Designing a minibinder for the ParB/Sulfiredoxin domain of a Chloroflexota protein

The target is a ParB/Sulfiredoxin domain-containing protein from Chloroflexota. The site chosen on it poses a mixed chemical problem. One side is greasy and aromatic, with Y11, M15, F21, W25, F67 and M70 offering broad surfaces to cover. The other is polar: a loop at H45, Q46 and N47, then a stretch from D79 to R83 that places an acid, a histidine and a base close together. Further charges, among them K18, R24, D53 and D100, are scattered around the edge. A binder has to cover the greasy part while giving each polar group a suitable partner.

Target sequence: MKKTYIPSPEYLTSMYAKPEFKGRWVVMSKIPIDKIKVDKTLFSHQNEVNWADVKSITENFEIGAWFPIMVNPNLFLLDGQHRLAAAKKMKLKYLDVVVDNGEQPATQKDR

The starting point is a 77-residue helical minibinder. Its third helix lays F62, V66 and L70 over the greasy side, while its second helix and the loop after it, roughly residues 44 to 52, face the polar side.

Starting binder: MSREELERELERAVGRQVRLVAKLRGLSPEEEKRHAARAEIAVKDSVETIKSNEILERRVEFWREVVEVLERELRAQ

The two are predicted to dock like this:
């Protein structure tokens, strides 16, 4: 049976409901992967994918995928490129994300 | 902060998170080792893919917030 979603670690689930995660940091569960955008021109802060690391994550499925990747409010990827690539390679359909509602750099304002 | 300092702060905060979770959930040594391995992959992903010190600092700030929440929960027990 093929998994389509790997939830965040259970010990963090109740923590995400706390006030600390209702302002700048908002964790959103089970976000469709096809809604997560990657734009290296717009967000030049990302490195190229190291496919050996992607392979390692996919081979260590229980180990690698639990912590939310980070996105901006428009679901552009800020952090977690290898985990996103691994999730796509594994044919997952959903990921948890943390949205950073902080101010964007001056190079582009999507908010 | 320099890139080296940011990477060190990321590793420190994530390492602290691992120890706090082990305490709060009563993880066995084997469970804690598995949790540490999960954290190591996340740190490596961040360090290897984030070019911008500004974005890396935002990731460090997130982990520090997680640690603060966990520390508060531990002291409340």
């Amino acid at each position: 049976m093929k998994k389509t979603y790997i939830p965040s670690p259970e010990y963090l689930t109740s923590m995400y409901a706390k006030p600390e995660f209702k302002g700048r940091w908002v964790v959103m569960s089970k976000i469709p992967i096809d809604k997560i955008k990657v734009d290296k021109t717009l967000f030049s802060h990302q490195n190229e994918v190291n496919w050996a690391d992607v392979k390692s994550i996919t081979e260590n499925f229980e180990i690698g995928a639990w912590f939310p990747i980070m996105v901006n409010p428009n679901l552009f990827l800020l952090d977690g490129q290898h985990r996103l690539a691994a999730a796509k390679k594994m044919k997952l359909k959903y990921l948890d994300v943390v949205v950073d509602n902080g101010e964007q750099p001056a190079t582009q304002k999507d908010r | 902060m320099s890139r080296e300092e940011l990477e060190r702060e990321l590793e420190r905060a994530v390492g602290r998170q691992v120890r706090l979770v082990a305490k709060l959930r009563g993880l066995s040594p084997e469970e804690e080792k598995r949790h540490a391995a999960r954290a190591e992959i996340a740190v490596k992903d961040s360090v290897e893919t984030i070019k911008s010190n500004e974005i890396l600092e935002r990731r460090v700030e997130f982990w520090r917030e997680v640690v603060e929440v966990l520390e508060r929960e531990l002291r409340a027990q």

Structures and outcomes alike are computed from predicted complexes scored at the interface; nothing here is measured. Each step changes the parent sequence, meaning the best design so far.

1. The first mutation is K51->R, in the loop after the binder's second helix. It is predicted to strengthen binding, and R51 enters the parent sequence. K51 pairs backbone to backbone with target H45 and lies against H45, Q46 and N47. R51 keeps the pairing and the contacts with H45 and Q46. Positive charge is present before and after, so charge alone cannot account for the gain, and the contacts don't explain it.

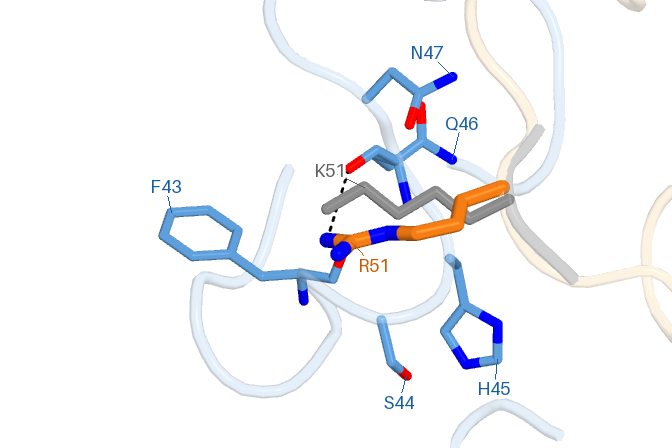
K51->R beside target residues F43, S44, H45, Q46 and N47, with the old side chain in gray, the new one in orange and the target in blue. Only one of the repeated predictions is pictured each time, with dashes for its possible hydrogen bonds; the text follows the consensus of the predictions, so the two can differ.

2. Next comes D45->R + T49->N, two changes on the second helix. Together they are predicted to weaken binding greatly, so the parent sequence stands. D45 forms a salt bridge with target R83 and its side chain hydrogen-bonds to the backbone of H82 and R83; T49 pairs with N47 through its backbone and touches Q81 and H82. The model finds no reliable placement for the variant. An arginine facing R83 would probably be repelled, but the pair cannot be separated here.

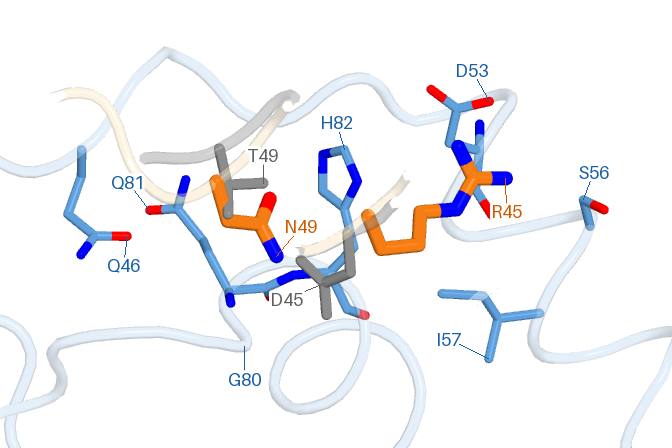
D45->R + T49->N, laid onto the earlier design's pose, near target residues D53, G80, Q81 and H82.

3. I41->L, also on the second helix, is predicted to impair binding, and the parent sequence keeps I41. The isoleucine rests on target I57 and I63. Leucine still reaches I57 but trades I63 for D53, and nearby R38 loses its contact with F67. Both side chains are greasy and equal in size, so the likely difference is shape: leucine branches at a different point and seems to fit this patch less well.

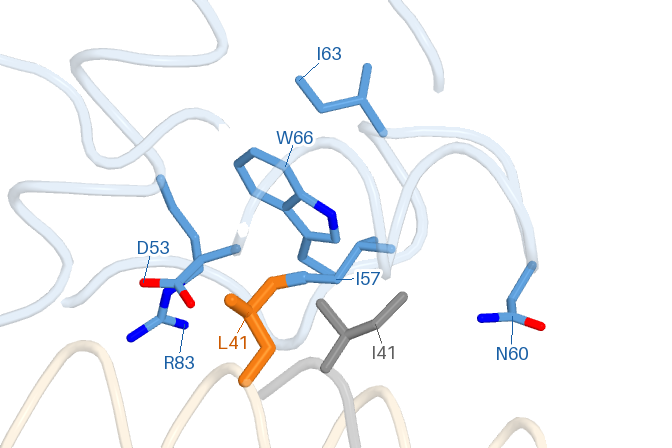
I41->L near target residues D53, I57, I63 and W66.

4. S46->H + S52->Q changes one helix residue and one loop residue. The pair is expected to reduce affinity greatly and is dropped. H46 keeps the hydrogen bond that S46 makes to target D79 and adds contact with it, while Q52 gains a bond to the backbone of K109. Yet the whole binder shifts, and R25 loses Y11 while I55 loses L78. Two larger side chains may be forcing that movement, though which one matters is unclear.

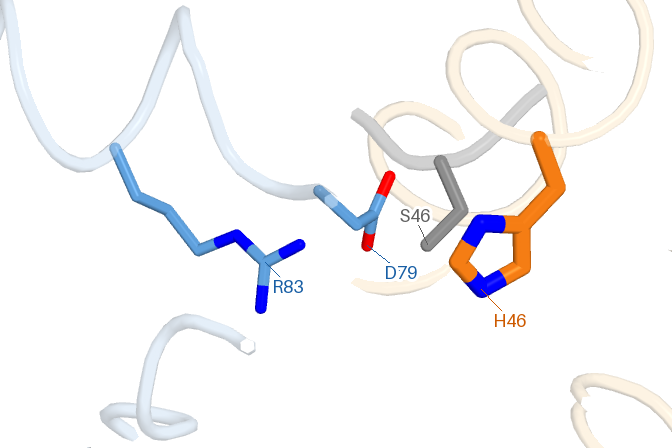
S46->H near target residues D79 and R83.

5. R58->F sits on the third helix. It is predicted to weaken binding, so R58 stays. The arginine forms salt bridges with target D100 and E103, despite lying near the like-charged R24. Phenylalanine finds no lasting contact with the target at all. The simplest inference is that a neutral ring cannot replace a positive charge in front of two acids.

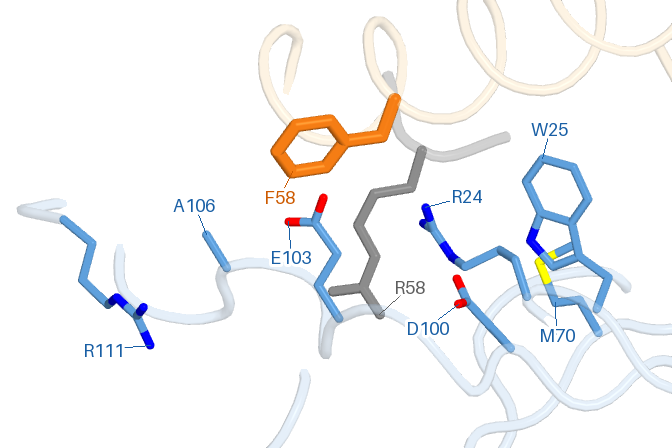
R58->F near target residues R24, W25, D100 and E103.

6. R51->F returns to the loop position changed in the first step. It is predicted to impair binding severely, and R51 is retained. F51 preserves the backbone pairing with target H45 and touches S44 and H45, but gives up Q46. Farther away, R58 loses its salt bridge with D100, although R59 picks one up. A greasy ring is probably a poorer match for this polar loop than a long, charged side chain.

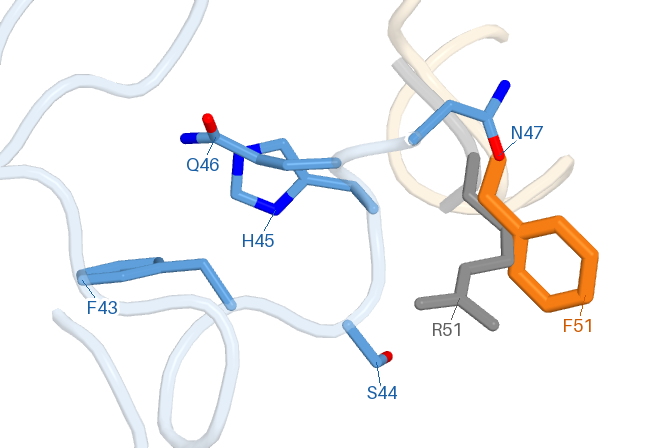
R51->F near target residues S44, H45, Q46 and N47.

7. Q17->E + I50->T joins a change on the first helix to one in the loop. The pair is predicted to improve binding, and both mutations enter the parent sequence. Q17 only grazes target F67; E17 rests against it and hydrogen-bonds to Y16. I50 lies on D79, whereas T50 hydrogen-bonds to H45. Neighbors D45, T49 and R51 also gain hydrogen bonds, to H82, the backbone of Q81 and N47. Better polar pairing may be the reason, but credit can't be divided between the two.

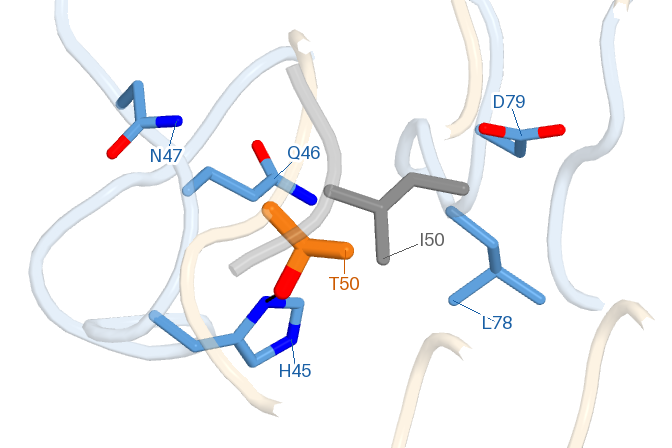
I50->T near target residues H45, Q46, N47, L78 and D79.

8. D45->E keeps the acid but lengthens it by one carbon. It is expected to reduce affinity greatly, so D45 remains. E45 retains the salt bridge with target R83 and the side-chain bonds to the backbone of H82 and R83, but loses the bond to the H82 side chain. T49 also loses its backbone pairing with N47. Since the charge is unchanged, the extra length probably disturbs a close fit.

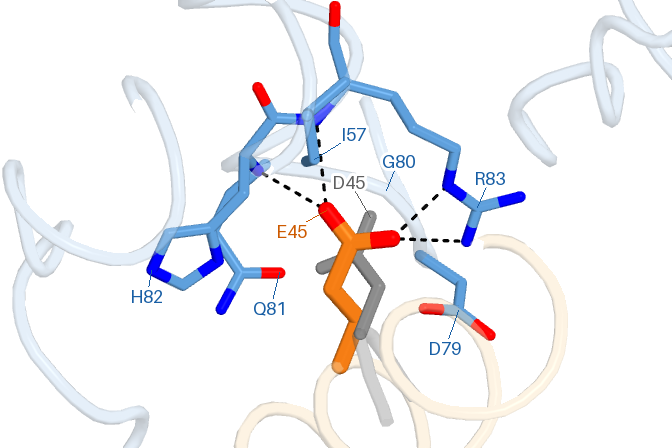
D45->E near target residues D79, G80, Q81, H82 and R83.

9. E17->Q + S46->T reverses one accepted mutation and adds a methyl group at position 46. Binding is predicted to weaken greatly, and neither change is kept. Q17 loses the hydrogen bond to target Y16 and only brushes M15 and F67. T46 still hydrogen-bonds to D79 and also presses against it. T50 loses its bond to H45. The lost bond at position 17 is a plausible contributor, but the pair leaves the two effects tangled.

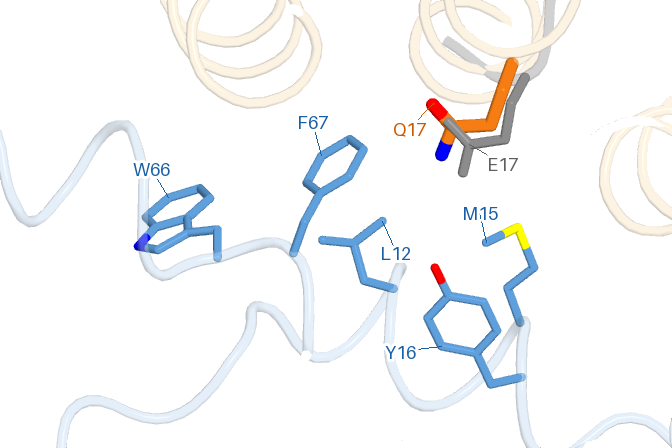
E17->Q near target residues L12, M15, Y16 and F67.

10. S52->N is a single change in the loop. It is predicted to impair binding, and the parent sequence keeps S52. The serine rests against target H45, while the asparagine hardly meets it. On the third helix, R59 loses its contact with L78. Asparagine is polar too, so its larger size is the more likely problem.

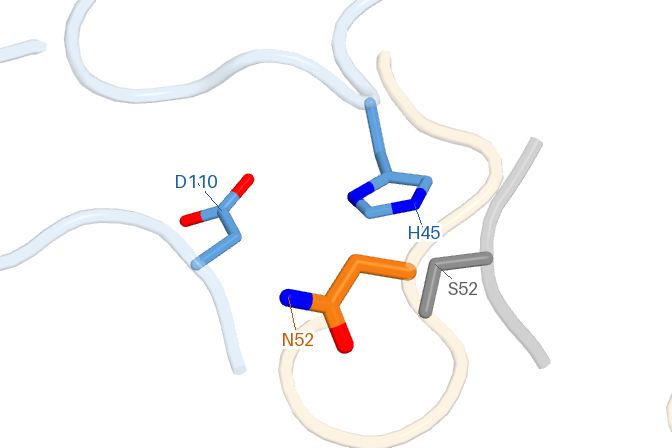
S52->N near target residues H45 and D110.

11. V18->K + T49->L pairs a first-helix change with one on the second helix. The result is predicted to be much weaker binding, and the parent sequence is unchanged. V18 has no steady contact with the target. T49 does: its backbone pairs with N47 and its side chain hydrogen-bonds to the backbone of Q81. Leucine's side chain cannot make that second bond, which may matter, but the variant has no dependable modelled placement and the two changes came together.

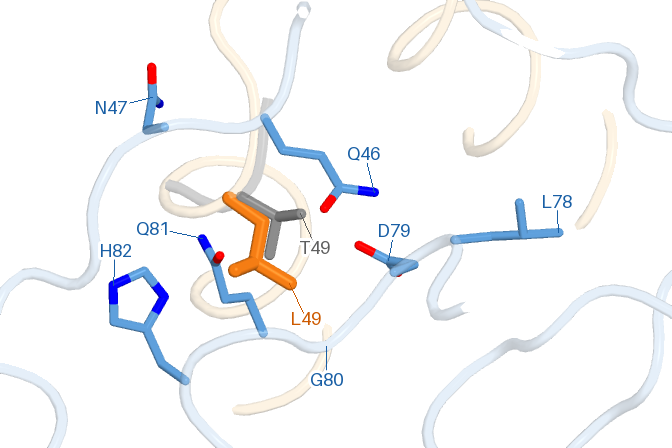
T49->L, laid onto the earlier design's pose, near target residues N47, D79, G80, Q81 and H82.

12. E48->S removes a negative charge from the second helix. Predicted affinity is essentially unchanged, so the parent sequence keeps E48. The glutamate's backbone bonds to target N47 while its side chain sits near the like-charged D53. Serine keeps the backbone bond and its side chain hydrogen-bonds to D53. That looks like an improvement locally, and the contacts don't clearly show why it brings no overall gain, though R59 does lose M70.

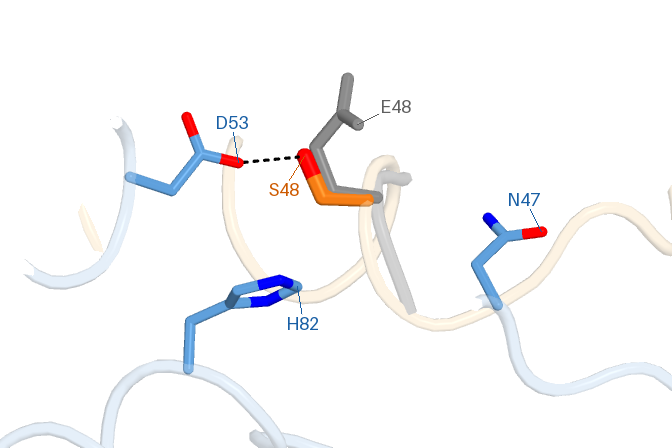
E48->S near target residues N47, D53 and H82.

13. S46->A tests position 46 alone. It is predicted to weaken binding greatly, and S46 stays. The serine hydrogen-bonds to target D79; alanine merely sits near it. E17 also loses its contact with F67, and R59 its contacts with L78. Alanine is slightly smaller than serine but has no hydroxyl, so the missing hydrogen bond is the likeliest cause.

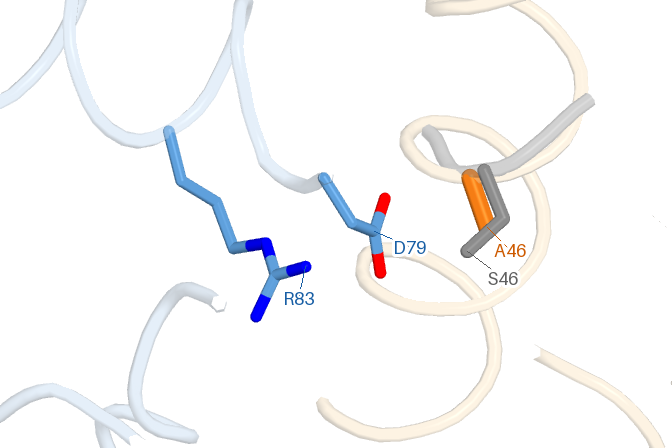
S46->A near target residues D79 and R83.

14. D45->K swaps the acid for a base. It is expected to reduce affinity greatly and is not carried forward. The bonds to target H82 and R83 disappear, K45 hydrogen-bonds to S56 instead, and the binder moves. R38 and A39 lose F67, and I41 loses I57, although R58 regains a salt bridge with D100. Repulsion between lysine and R83 offers a simple explanation for the move.

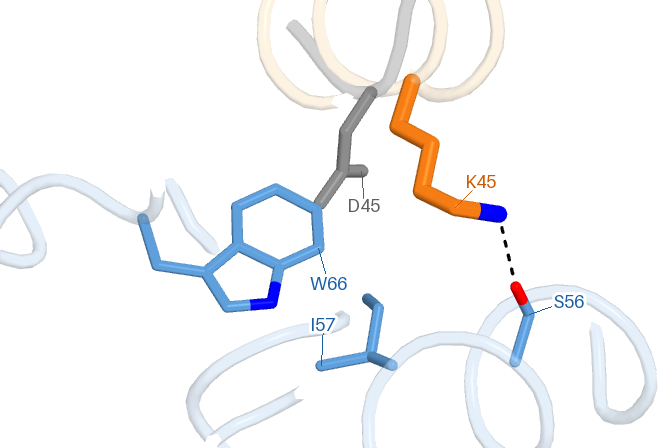
D45->K near target residues S56, I57 and W66, with the old binder laid onto the new pose.

15. S52->T + I55->E changes the loop and the start of the third helix. Binding is predicted to be far weaker, and both mutations are dropped. S52 and I55 each rest against target H45. T52 finds no steady partner, and E55 ends up near E103, another acid. T49 loses its backbone pairing with N47, and T50 its bond to H45. Repulsion at E103 may contribute, but the pair does not isolate it.

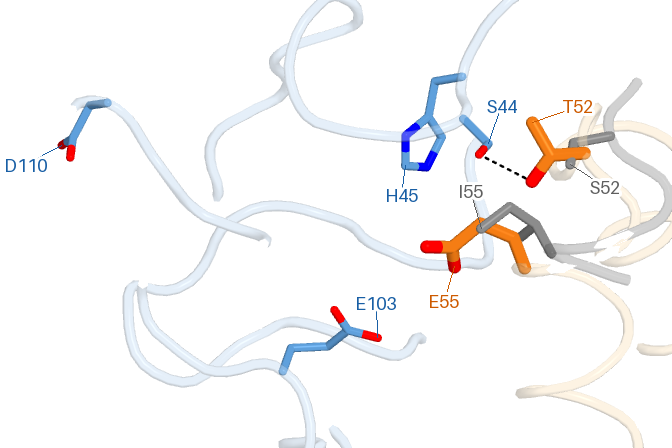
I55->E + S52->T near target residues S44, H45, E103 and D110.

16. D45->R now appears without a partner. It is predicted to impair binding severely, so D45 stays once more. The aspartate's salt bridge with target R83 and its bonds around H82 have no readable replacement, because the model again gives no trustworthy placement. Like charges at R45 and R83 would be expected to repel. In this parent sequence, the arginine alone is enough for a large predicted loss.

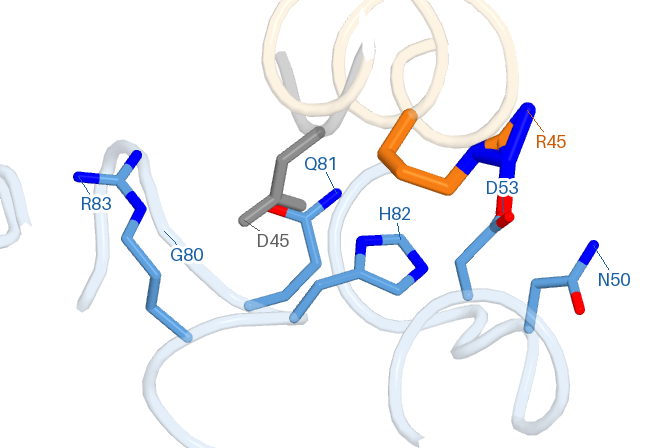
D45->R near target residues D53, G80, Q81, H82 and R83.

17. R25->Y lies on the first helix. It is predicted to make little difference to binding, and the parent sequence keeps R25. The arginine hydrogen-bonds to target S14 and to the backbone of Y11, and touches Y11 and M15. Tyrosine keeps only the contact with Y11. Contact between two aromatic side chains may make up for the lost hydrogen bonds.

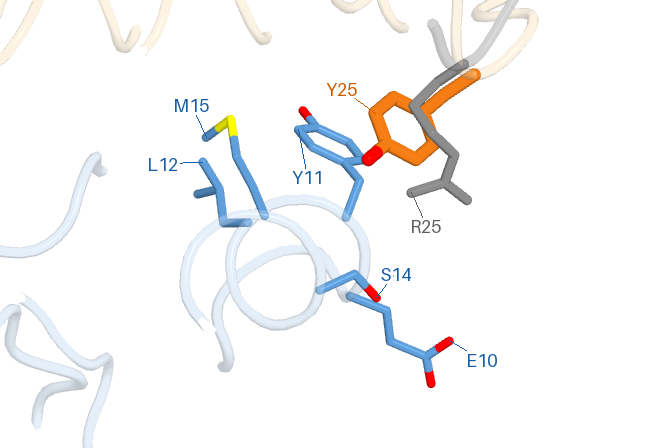
R25->Y near target residues Y11, L12, S14 and M15.

18. R59->V replaces a long, charged side chain on the third helix with a short, greasy one. It is predicted to enhance affinity, and V59 joins the parent sequence. R59 forms a salt bridge with target E103, hydrogen-bonds to the backbone of L78 and touches M70, L78 and D79. V59 keeps only M70 and D79, but I55 now reaches L78 and T49 reaches D79. A compact greasy residue probably suits the space beside M70 better, even at the cost of a salt bridge.

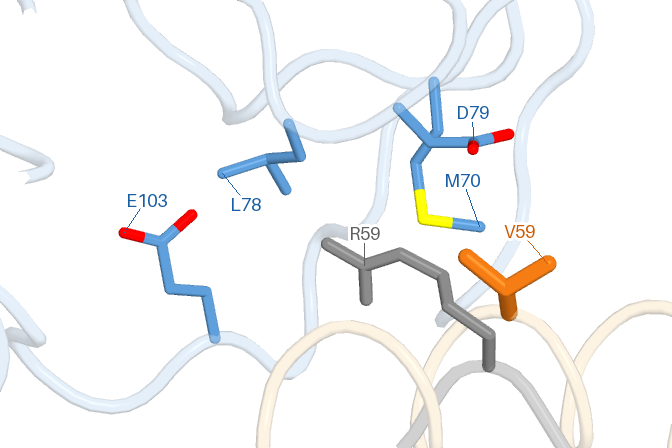
R59->V near target residues M70, L78, D79 and E103.

The best design overall is this one, carrying Q17->E, I50->T, K51->R and R59->V. It is predicted to bind far more strongly than the starting binder; whether it binds in reality is unknown.

Final binder: MSREELERELERAVGREVRLVAKLRGLSPEEEKRHAARAEIAVKDSVETTRSNEILERVVEFWREVVEVLERELRAQ

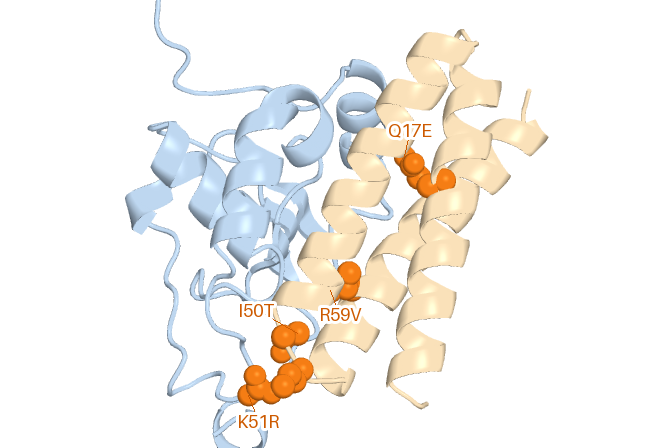
The whole final complex, with the target in pale blue, the binder in pale orange and the side chains that differ from the start as orange spheres.

What this target wants from a binder, as far as the predictions go, is precise polar pairing beside a well-covered greasy surface. Position 45 is the clearest case. They favor a short acid facing target H82 and R83: glutamate, lysine and arginine all fare much worse. At 46 they favor serine, whose hydroxyl meets D79. Alanine alone is costly; threonine and histidine keep the bond but were tried only in failing pairs, so the penalty for bulk is unproven.

In the loop, arginine is favored at 51 over lysine and, by a wide margin, over phenylalanine. Serine is favored at 52 over asparagine, while glutamine and threonine there appeared only in pairs. E17 and T50 are favored together, with their shares unknown.

On the greasy side, F62, V66, V69 and L70 cover M15, F21, W25 and M70 in the final model, though none of them was varied. Isoleucine is favored over leucine at 41, and valine over arginine at 59. A positive charge at 58 is favored near D100. Positions 25 and 48 look tolerant of the single changes tried, and the effects at 18, 49 and 55 remain unresolved because they were changed only in pairs.

The predictions advise against placing a base opposite R83, lengthening the acid at 45, removing the hydroxyl at 46 or putting a greasy ring at 51 or 58. They also caution against counting contacts alone: a salt bridge can be worth giving up for a better fit, as at 59, and a new hydrogen bond can bring no gain, as at 48.